# Nanobody mutations at the interface with a bacterial SH3 domain-containing protein

Target, a bacterial SH3 domain-containing protein: MVLEKIERVQEYRAMITQEILDRYDGVVRVWDTPRSAIDGGQVVDKLMQPTEVVVCEEEKDIYGSLPQRAKVRYGDGKEGWVLYQMISKLG

Starting nanobody (numbered sequentially, like the target): QVQLQESGGGLVQAGGSLRLSCAASGSISSIDEMGWYRQAPGKEREFVAGIVARTTTSYADSVKGRFTISRDNDTVYLQMNSLKPEDTAVYYCAAVVFDRSSVSKPTEYWGQGTQVTVSS

Modelled complex:
């Protein structure tokens, strides 16, 4: 069974805002895969300040139309997966 | 500390449905992730479904389209439809808490498990 969930998207800018950080106890975690600890993912970074990112891939639930996770690039060549609800699209 | 109590297991015929519940108590505002694992006799414990940030869900391929995880405050549910004999297992609730001050390993809490038996 193949459930295609990860799509490369036209890249767009997004922001982890202070409002998001405040909502999530001051931290947004960056993961090595589009998974979390409960299903085998590993944290590779923590973002604790407002951070601009570029989204290049999205993971969608096969039953929904909205992304659940996004692959982001940020800083000088860092990348990883974040929950889609923790980013705000710019522009 | 977090304590987890599962309920809702039992015996059901193939094609039937069950709804599992897991009530969390204690430091529940600190729970980052909740989910379900299962273990059949002679097999390793396997991931079934998870919910993170209260709304983001994930599922093992073997249960997609049949099982639904949801969370209402301090209780997580697993609605299991179209059950198959292969779903027979002890189902365990799990909760994950991250230390805010470090990146080190999260703390995992486990329930005692509830038996689900699917007869043909």
């Amino acid at each position: 069974m193949v459930l295609e969930k990860i799509e490369r998207v036209q890249e767009y800018r997004a922001m982890i805002t202070q409002e998001i950080l405040d909502r999530y106890d001051g931290v947004v975690r960056v993961w090595d895969t589009p998974r979390s600890a409960i299903d085998g993912g590993q944290v590779v970074d923590k973002l604790m300040q407002p951070t601009e990112v570029v989204v290049c891939e999205e993971e969608k639930d096969i039953y929904g139309s909205l992304p659940q996770r996004a692959k982001v690039r940020y800083g000088d060549g860092k990348e990883g997966w974040v929950l889609y609800q923790m980013i705000s699209k710019l522009g | 500390q977090v304590q987890l109590q599962e309920s809702g297991g039992g015996l059901v015929q193939a094609g039937g449905s069950l709804r599992l519940s897991c009530a969390a108590s204690g430091s529940i505002s600190s729970i980052d992730e909740m989910g379900w694992y299962r273990q059949a006799p002679g097999k390793e414990r396997e991931f079934v479904a998870g919910i993170v940030a209260r709304t983001t869900t994930s599922y093992a391929d073997s249960v997609k389209g049949r099982f639904t995880i949801s969370r209402d405050n301090d209780t997580v549910y697993l609605q299991m439809n179209s059950l198959k004999p292969e779903d027979t297992a002890v189902y365990y609730c799990a909760a994950v808490v991250f230390d805010r001050s470090s990146v080190s390993k999260p703390t995992e809490y486990w329930g005692q498990g509830t038996q689900v038996t699917v007869s043909s």

All structures and binding effects described here were predicted by computation, and none was measured in the laboratory.

## CDR3 near target R29, A37 and K46

The first candidate made two mutations in CDR3 of the starting nanobody, K to D at position 105 and P to F at position 106. K105 had no persistent contact with the target, and P106 only grazed target A37. The modelled interface improved, and this candidate became the template, the best design so far and the basis for further mutations. D105 formed salt bridges with target R29 and K46, while F106 lay against A37. Binder V96 also reached A37, although binder E33 lost contact with target S36. An acid probably suited the two basic residues better than lysine did, but the contributions of the two mutations could not be separated here.

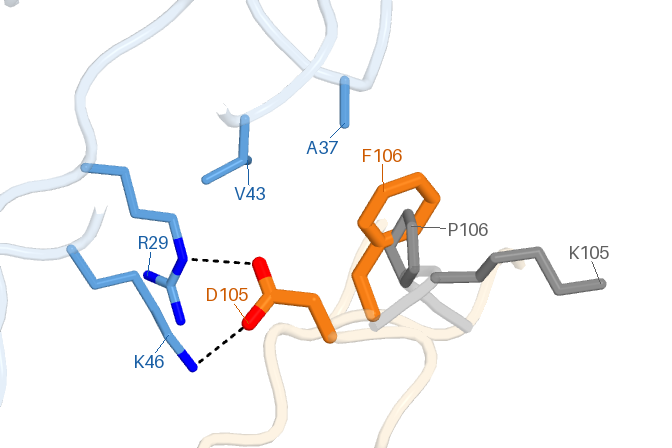
K to D at position 105 and P to F at position 106, with the old binder overlaid on the new pose, old side chains in gray, new ones in orange, and target R29, A37, V43 and K46 in blue. These views use one predicted model apiece and draw its polar contacts as dashes; the text follows the consensus of the predictions, so the two can differ.

The next candidate changed R to S at position 100 in CDR3. In the template, R100 made only glancing contact with target D25, R29, K46 and M48. The mutation was predicted to be advantageous and was carried forward. S100 had no lasting contact of its own, but binder Y59 now met target I62. The benefit may have come from removing a long, positively charged side chain from beside R29 and K46.

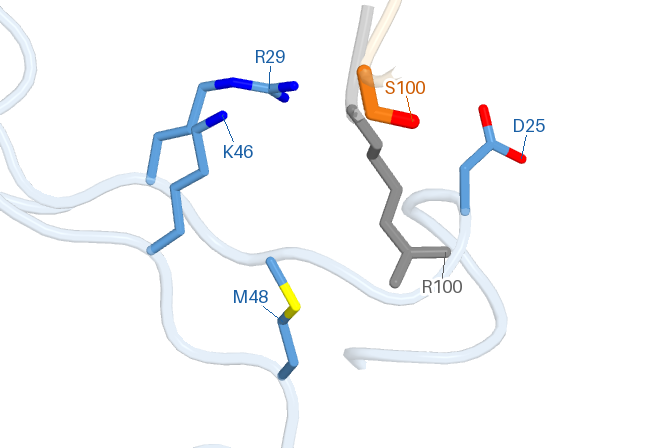
R to S at position 100, with target D25, R29, K46 and M48.

A change of D to G at position 105 removed the side chain that rested against target K46 and formed salt bridges with it and R29. This was predicted to be severely damaging, and the template was kept. The nanobody could no longer be placed reliably on the target. Glycine offered no charge and may also have loosened the loop, which suggested that D105 helped anchor CDR3.

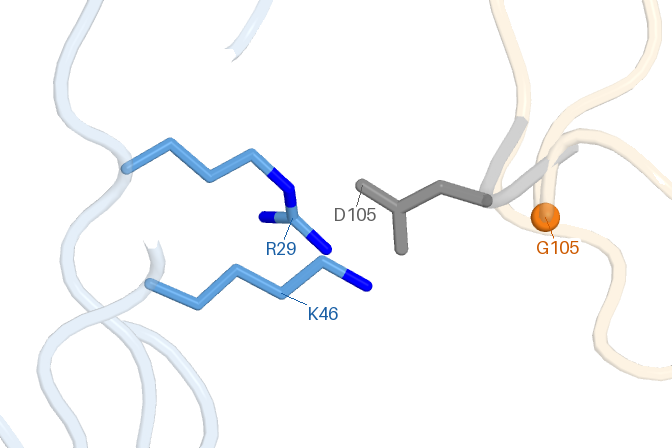
D to G at position 105, overlaid on the template's pose, with target R29 and K46.

At neighboring position 106, F was changed to V, replacing the ring that lay against target A37. The modelled interface deteriorated sharply. V106 scarcely reached A37, and losses extended to CDR2, where binder V52 left target L83 and binder T55 and T56 lost their hydrogen bonds to target Q85. Like the original proline, valine was probably too short to make good contact with A37.

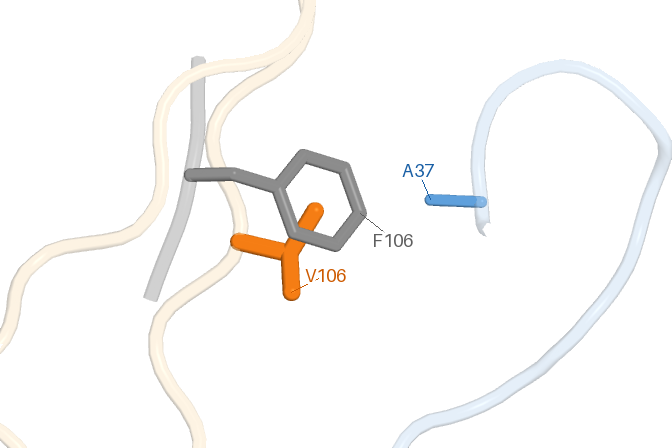
F to V at position 106, with target A37.

## Contacts across the three CDRs

Another candidate changed T to N at position 56 in CDR2. T56 sat against target Q68 and L83 and was hydrogen-bonded to Q85. The prediction was of substantial damage. N56 still touched Q68 and L83, but its hydrogen bonds went to the side chain and backbone of Q68 instead of to Q85. Binder T55 also lost its bond to Q85, and binder D105 lost its salt bridge with target R29 and its close fit against K46. The longer amide may have shifted the nanobody, gaining local hydrogen bonds at the expense of contacts elsewhere.

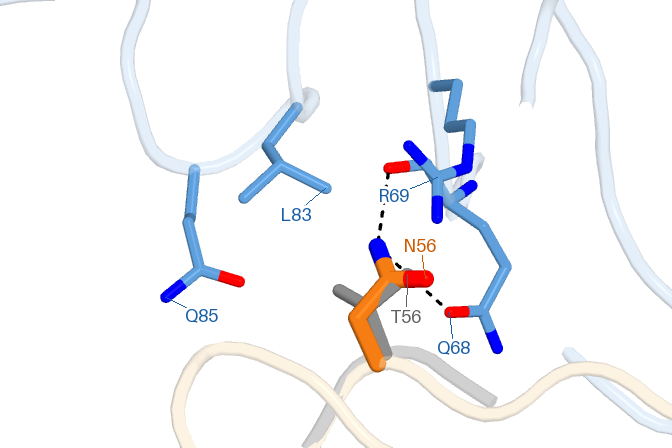
T to N at position 56, with target Q68, R69, L83 and Q85.

In CDR3, D to W at position 105 put a large aromatic residue in place of the acid paired with target R29 and K46. The modelled interface deteriorated greatly, and no dependable binding arrangement emerged. Aromatic rings can interact favorably with arginine and lysine, but tryptophan, like glycine, apparently could not stand in for the negative charge.

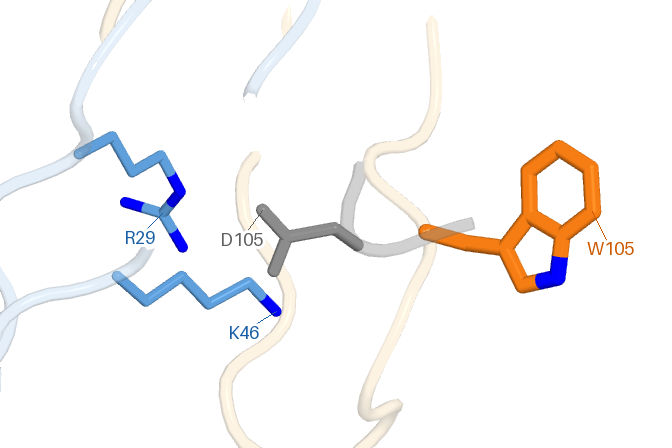
D to W at position 105, overlaid on the template's pose, with target R29 and K46.

The mutation of V to S at position 52 altered a CDR2 residue in hydrophobic contact with target L83. It was predicted to be highly damaging, leaving the nanobody's position on the target uncertain. A small, polar serine probably could not cover the leucine as the branched, nonpolar valine had.

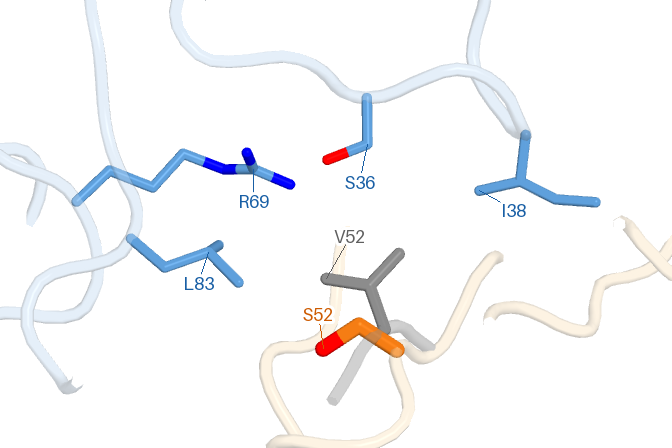
V to S at position 52, overlaid on the template's pose, with target S36, I38, R69 and L83.

In CDR1, a candidate changed E to S at position 33. E33 lay along target A37 and I38 and was hydrogen-bonded to the backbone of both. Severe damage was predicted here too, with no well-defined complex. Glutamate can reach out to accept hydrogen bonds from the backbone amides of an exposed loop, and serine was probably too short to do so.

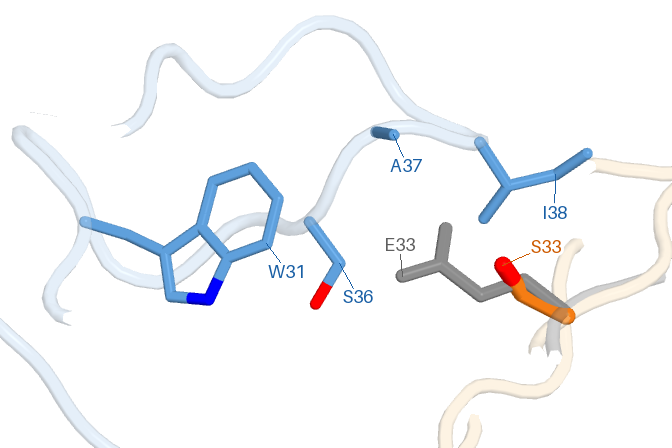
E to S at position 33, overlaid on the template's pose, with target W31, S36, A37 and I38.

The change of F to Y at position 98 added a hydroxyl to the CDR3 ring that rested against target R29 and W31. The modelled interface improved, and this candidate became the template, now carrying D105, F106, S100 and Y98. Y98 kept the same partners, while binder E33 and V52 both gained contact with target S36. No hydrogen bond was seen for the hydroxyl, so the local contacts did not explain the gain, though the nanobody may have settled closer to the S36 loop.

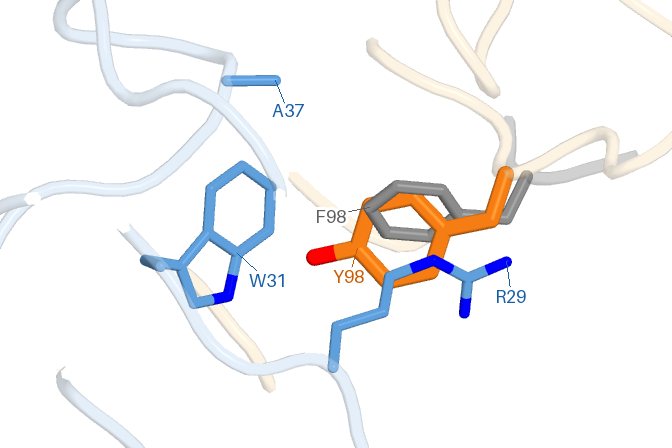
F to Y at position 98, with target R29, W31 and A37.

## CDR2 near target D39, I62 and L83

One candidate combined S to T at position 58 with Y to K at position 59. S58 was hydrogen-bonded to target D39, and Y59 leaned on target I62. The pair was predicted to be damaging and was not retained. T58 touched D39 without the hydrogen bond, and K59 found no stable partner. Binder K64 gained contact with target L3, but binder T56 lost target R69, and the salt bridge from binder D105 to target R29 disappeared. Either the missing hydrogen bond or the missing aromatic contact could have been responsible.

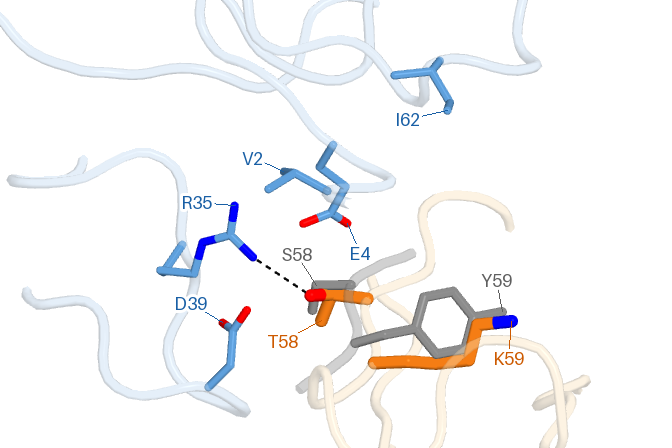
S to T at position 58 and Y to K at position 59, with target V2, E4, R35, D39 and I62.

The following candidate paired V to I at position 52 with Y to P at position 59. V52 now contacted target S36 and L83, and Y59 contacted I62. The modelled interface deteriorated markedly. I52 kept valine's partners and added target I38, and binder D105 reached target V43. However, P59 made no sustained contact, and binder T56 again lost target R69. Proline removed the ring from I62 and may have distorted the backbone, so the damage could not be assigned to isoleucine.

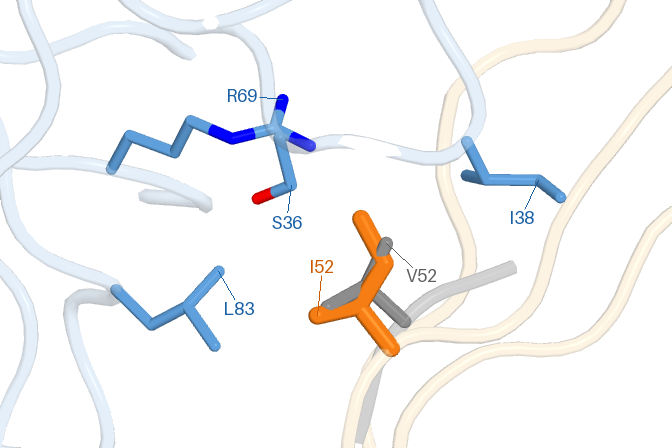
V to I at position 52, with target S36, I38, R69 and L83.

V to Y at position 52 was then tested with S to F at position 100 in CDR3. V52 lay against target S36 and L83, whereas S100 only brushed R29 and K46. Together the mutations were predicted to be strongly damaging. Y52 contacted S36, I38 and L83 and was hydrogen-bonded to R69, while F100 lay against target V27, R29 and K46. Meanwhile, binder E33 lost target S36, T55 lost its bond to Q85, and T56 lost Q68. One or both rings may have made their new contacts by pushing the nanobody out of its earlier fit.

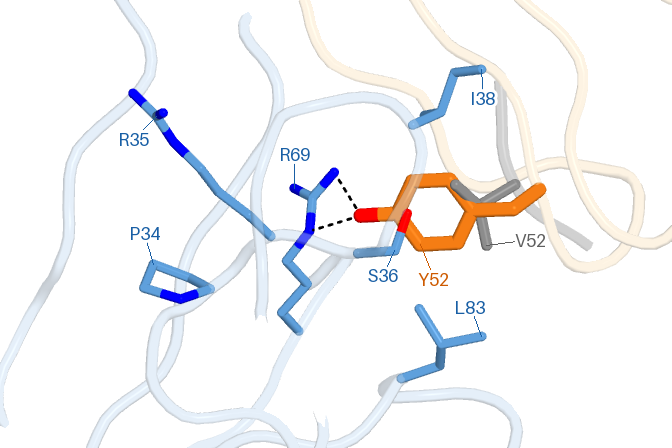
V to Y at position 52, with target P34, R35, S36, I38, R69 and L83.

## The target's S36–D39 loop and its surroundings

A candidate changed V to Y at position 96, where the CDR3 valine fitted against target A37 and I38. Heavy damage was predicted, and the complex could not be modelled with confidence. The space beside this hydrophobic part of the loop was probably too small for tyrosine.

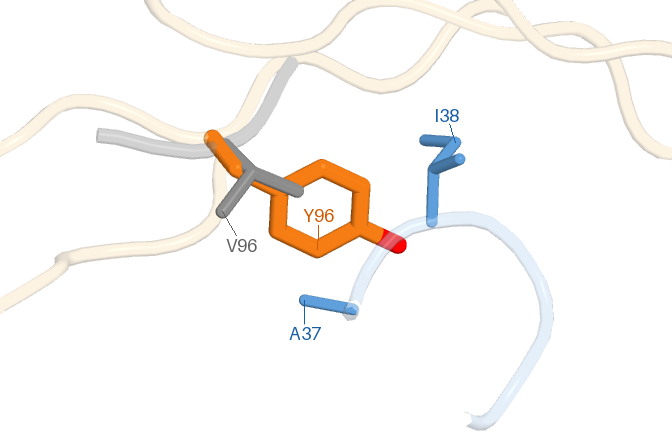
V to Y at position 96, overlaid on the template's pose, with target A37 and I38.

Next, G to I at position 35 in CDR1 was combined with V to A at position 52. G35 made marginal contact with target I38, and V52 touched S36 and L83. The modelled interface deteriorated drastically, with no reliable placement of the nanobody. Isoleucine may have crowded I38, alanine may have left a gap beside L83, or both may have happened.

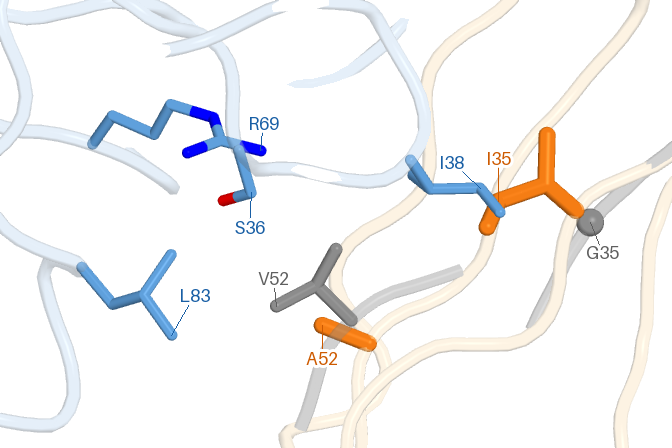
G to I at position 35 and V to A at position 52, overlaid on the template's pose, with target S36, I38, R69 and L83.

The mutation of D to F at position 105 again replaced the acid that bridged target R29 and K46. It was predicted to be very damaging. F105 did not engage the target consistently. Binder E33 gained a hydrogen bond to target S36 and binder A53 met target Y24, but CDR2 lost the contacts of T56 with R69 and Y59 with I62, along with the backbone hydrogen bond from T57 to Q68. Taken with glycine and tryptophan, this pointed to a need for negative charge at position 105.

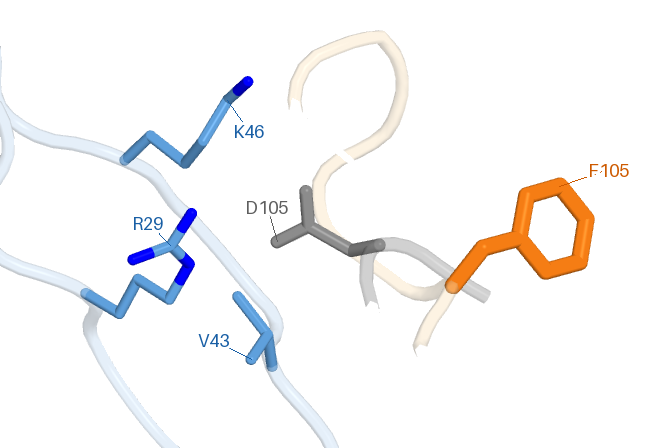
D to F at position 105, with target R29, V43 and K46.

Another candidate changed V to Q at position 52, the residue lying against target S36 and L83. The modelled interface deteriorated, though less than with serine at this position. Q52 retained both contacts, and new hydrogen bonds joined binder E33 to target S36 and the backbone of binder T57 to target R69. However, binder S58 lost its bond to target D39, binder D105 lost its salt bridge with R29 and its close fit against K46, and binder K64 came near the like-charged target R35. Glutamine's carbon chain may have partly replaced valine, while its length and polar tip disturbed the fit.

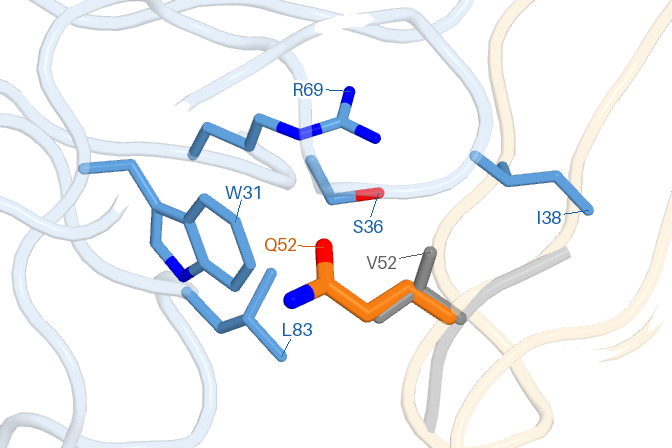
V to Q at position 52, with target W31, S36, I38, R69 and L83.

The change of G to R at position 35 placed a long, charged side chain where glycine had lightly touched target I38. It was predicted to be severely damaging, and no credible bound arrangement was obtained. Although the acidic target D39 was nearby, there was probably no room for arginine, a reading that also fitted the earlier candidate with isoleucine here.

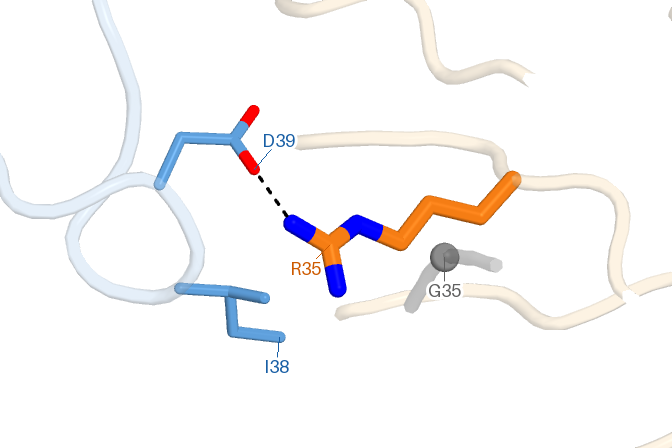
G to R at position 35, with target I38 and D39.

## The interface as a whole

The best design was the template carrying Y98, S100, D105 and F106. Its interface was modelled with confidence and was predicted to be greatly improved over that of the starting nanobody.

Final sequence: QVQLQESGGGLVQAGGSLRLSCAASGSISSIDEMGWYRQAPGKEREFVAGIVARTTTSYADSVKGRFTISRDNDTVYLQMNSLKPEDTAVYYCAAVVYDSSSVSDFTEYWGQGTQVTVSS

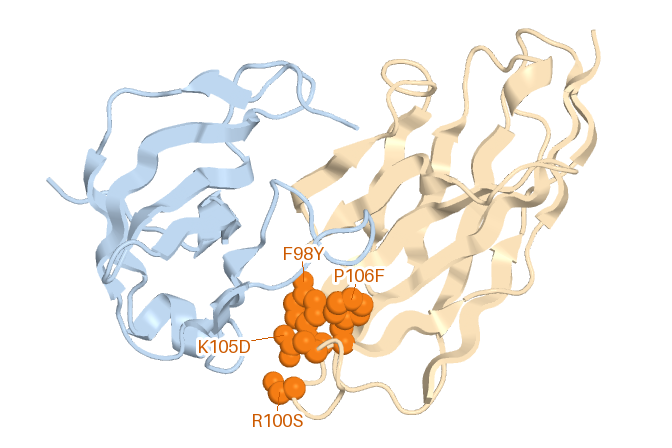
The final complex, with the target in pale blue, the binder in pale orange, and side chains that differ from the start as orange spheres.

The predictions favored a binder that fitted closely around the target's S36–D39 loop. This meant a glutamate at position 33 to reach the backbone of A37 and I38, a compact hydrophobic residue at 96, a large ring at 106 against A37, and glycine at 35. Binder framework residues Y37 and F47 also met this loop but were never varied. Near target R29, W31 and K46, the preferred residues were an acid at 105, tyrosine at 98 and a small, neutral residue at 100. In CDR2, the predictions favored valine at 52 against target L83 and threonine at 56 beside Q68, with binder T55 and T57 supplying hydrogen bonds to Q85 and Q68. Binder S58 at target D39 and Y59 at I62 also appeared worth keeping, although neither was changed alone.

The predictions disfavored removing the acid at 105, shortening the side chains at 33 or 106, making position 52 polar, and adding bulk at 35 or 96. New local contacts were of little help when they came with the loss of established ones elsewhere in the interface.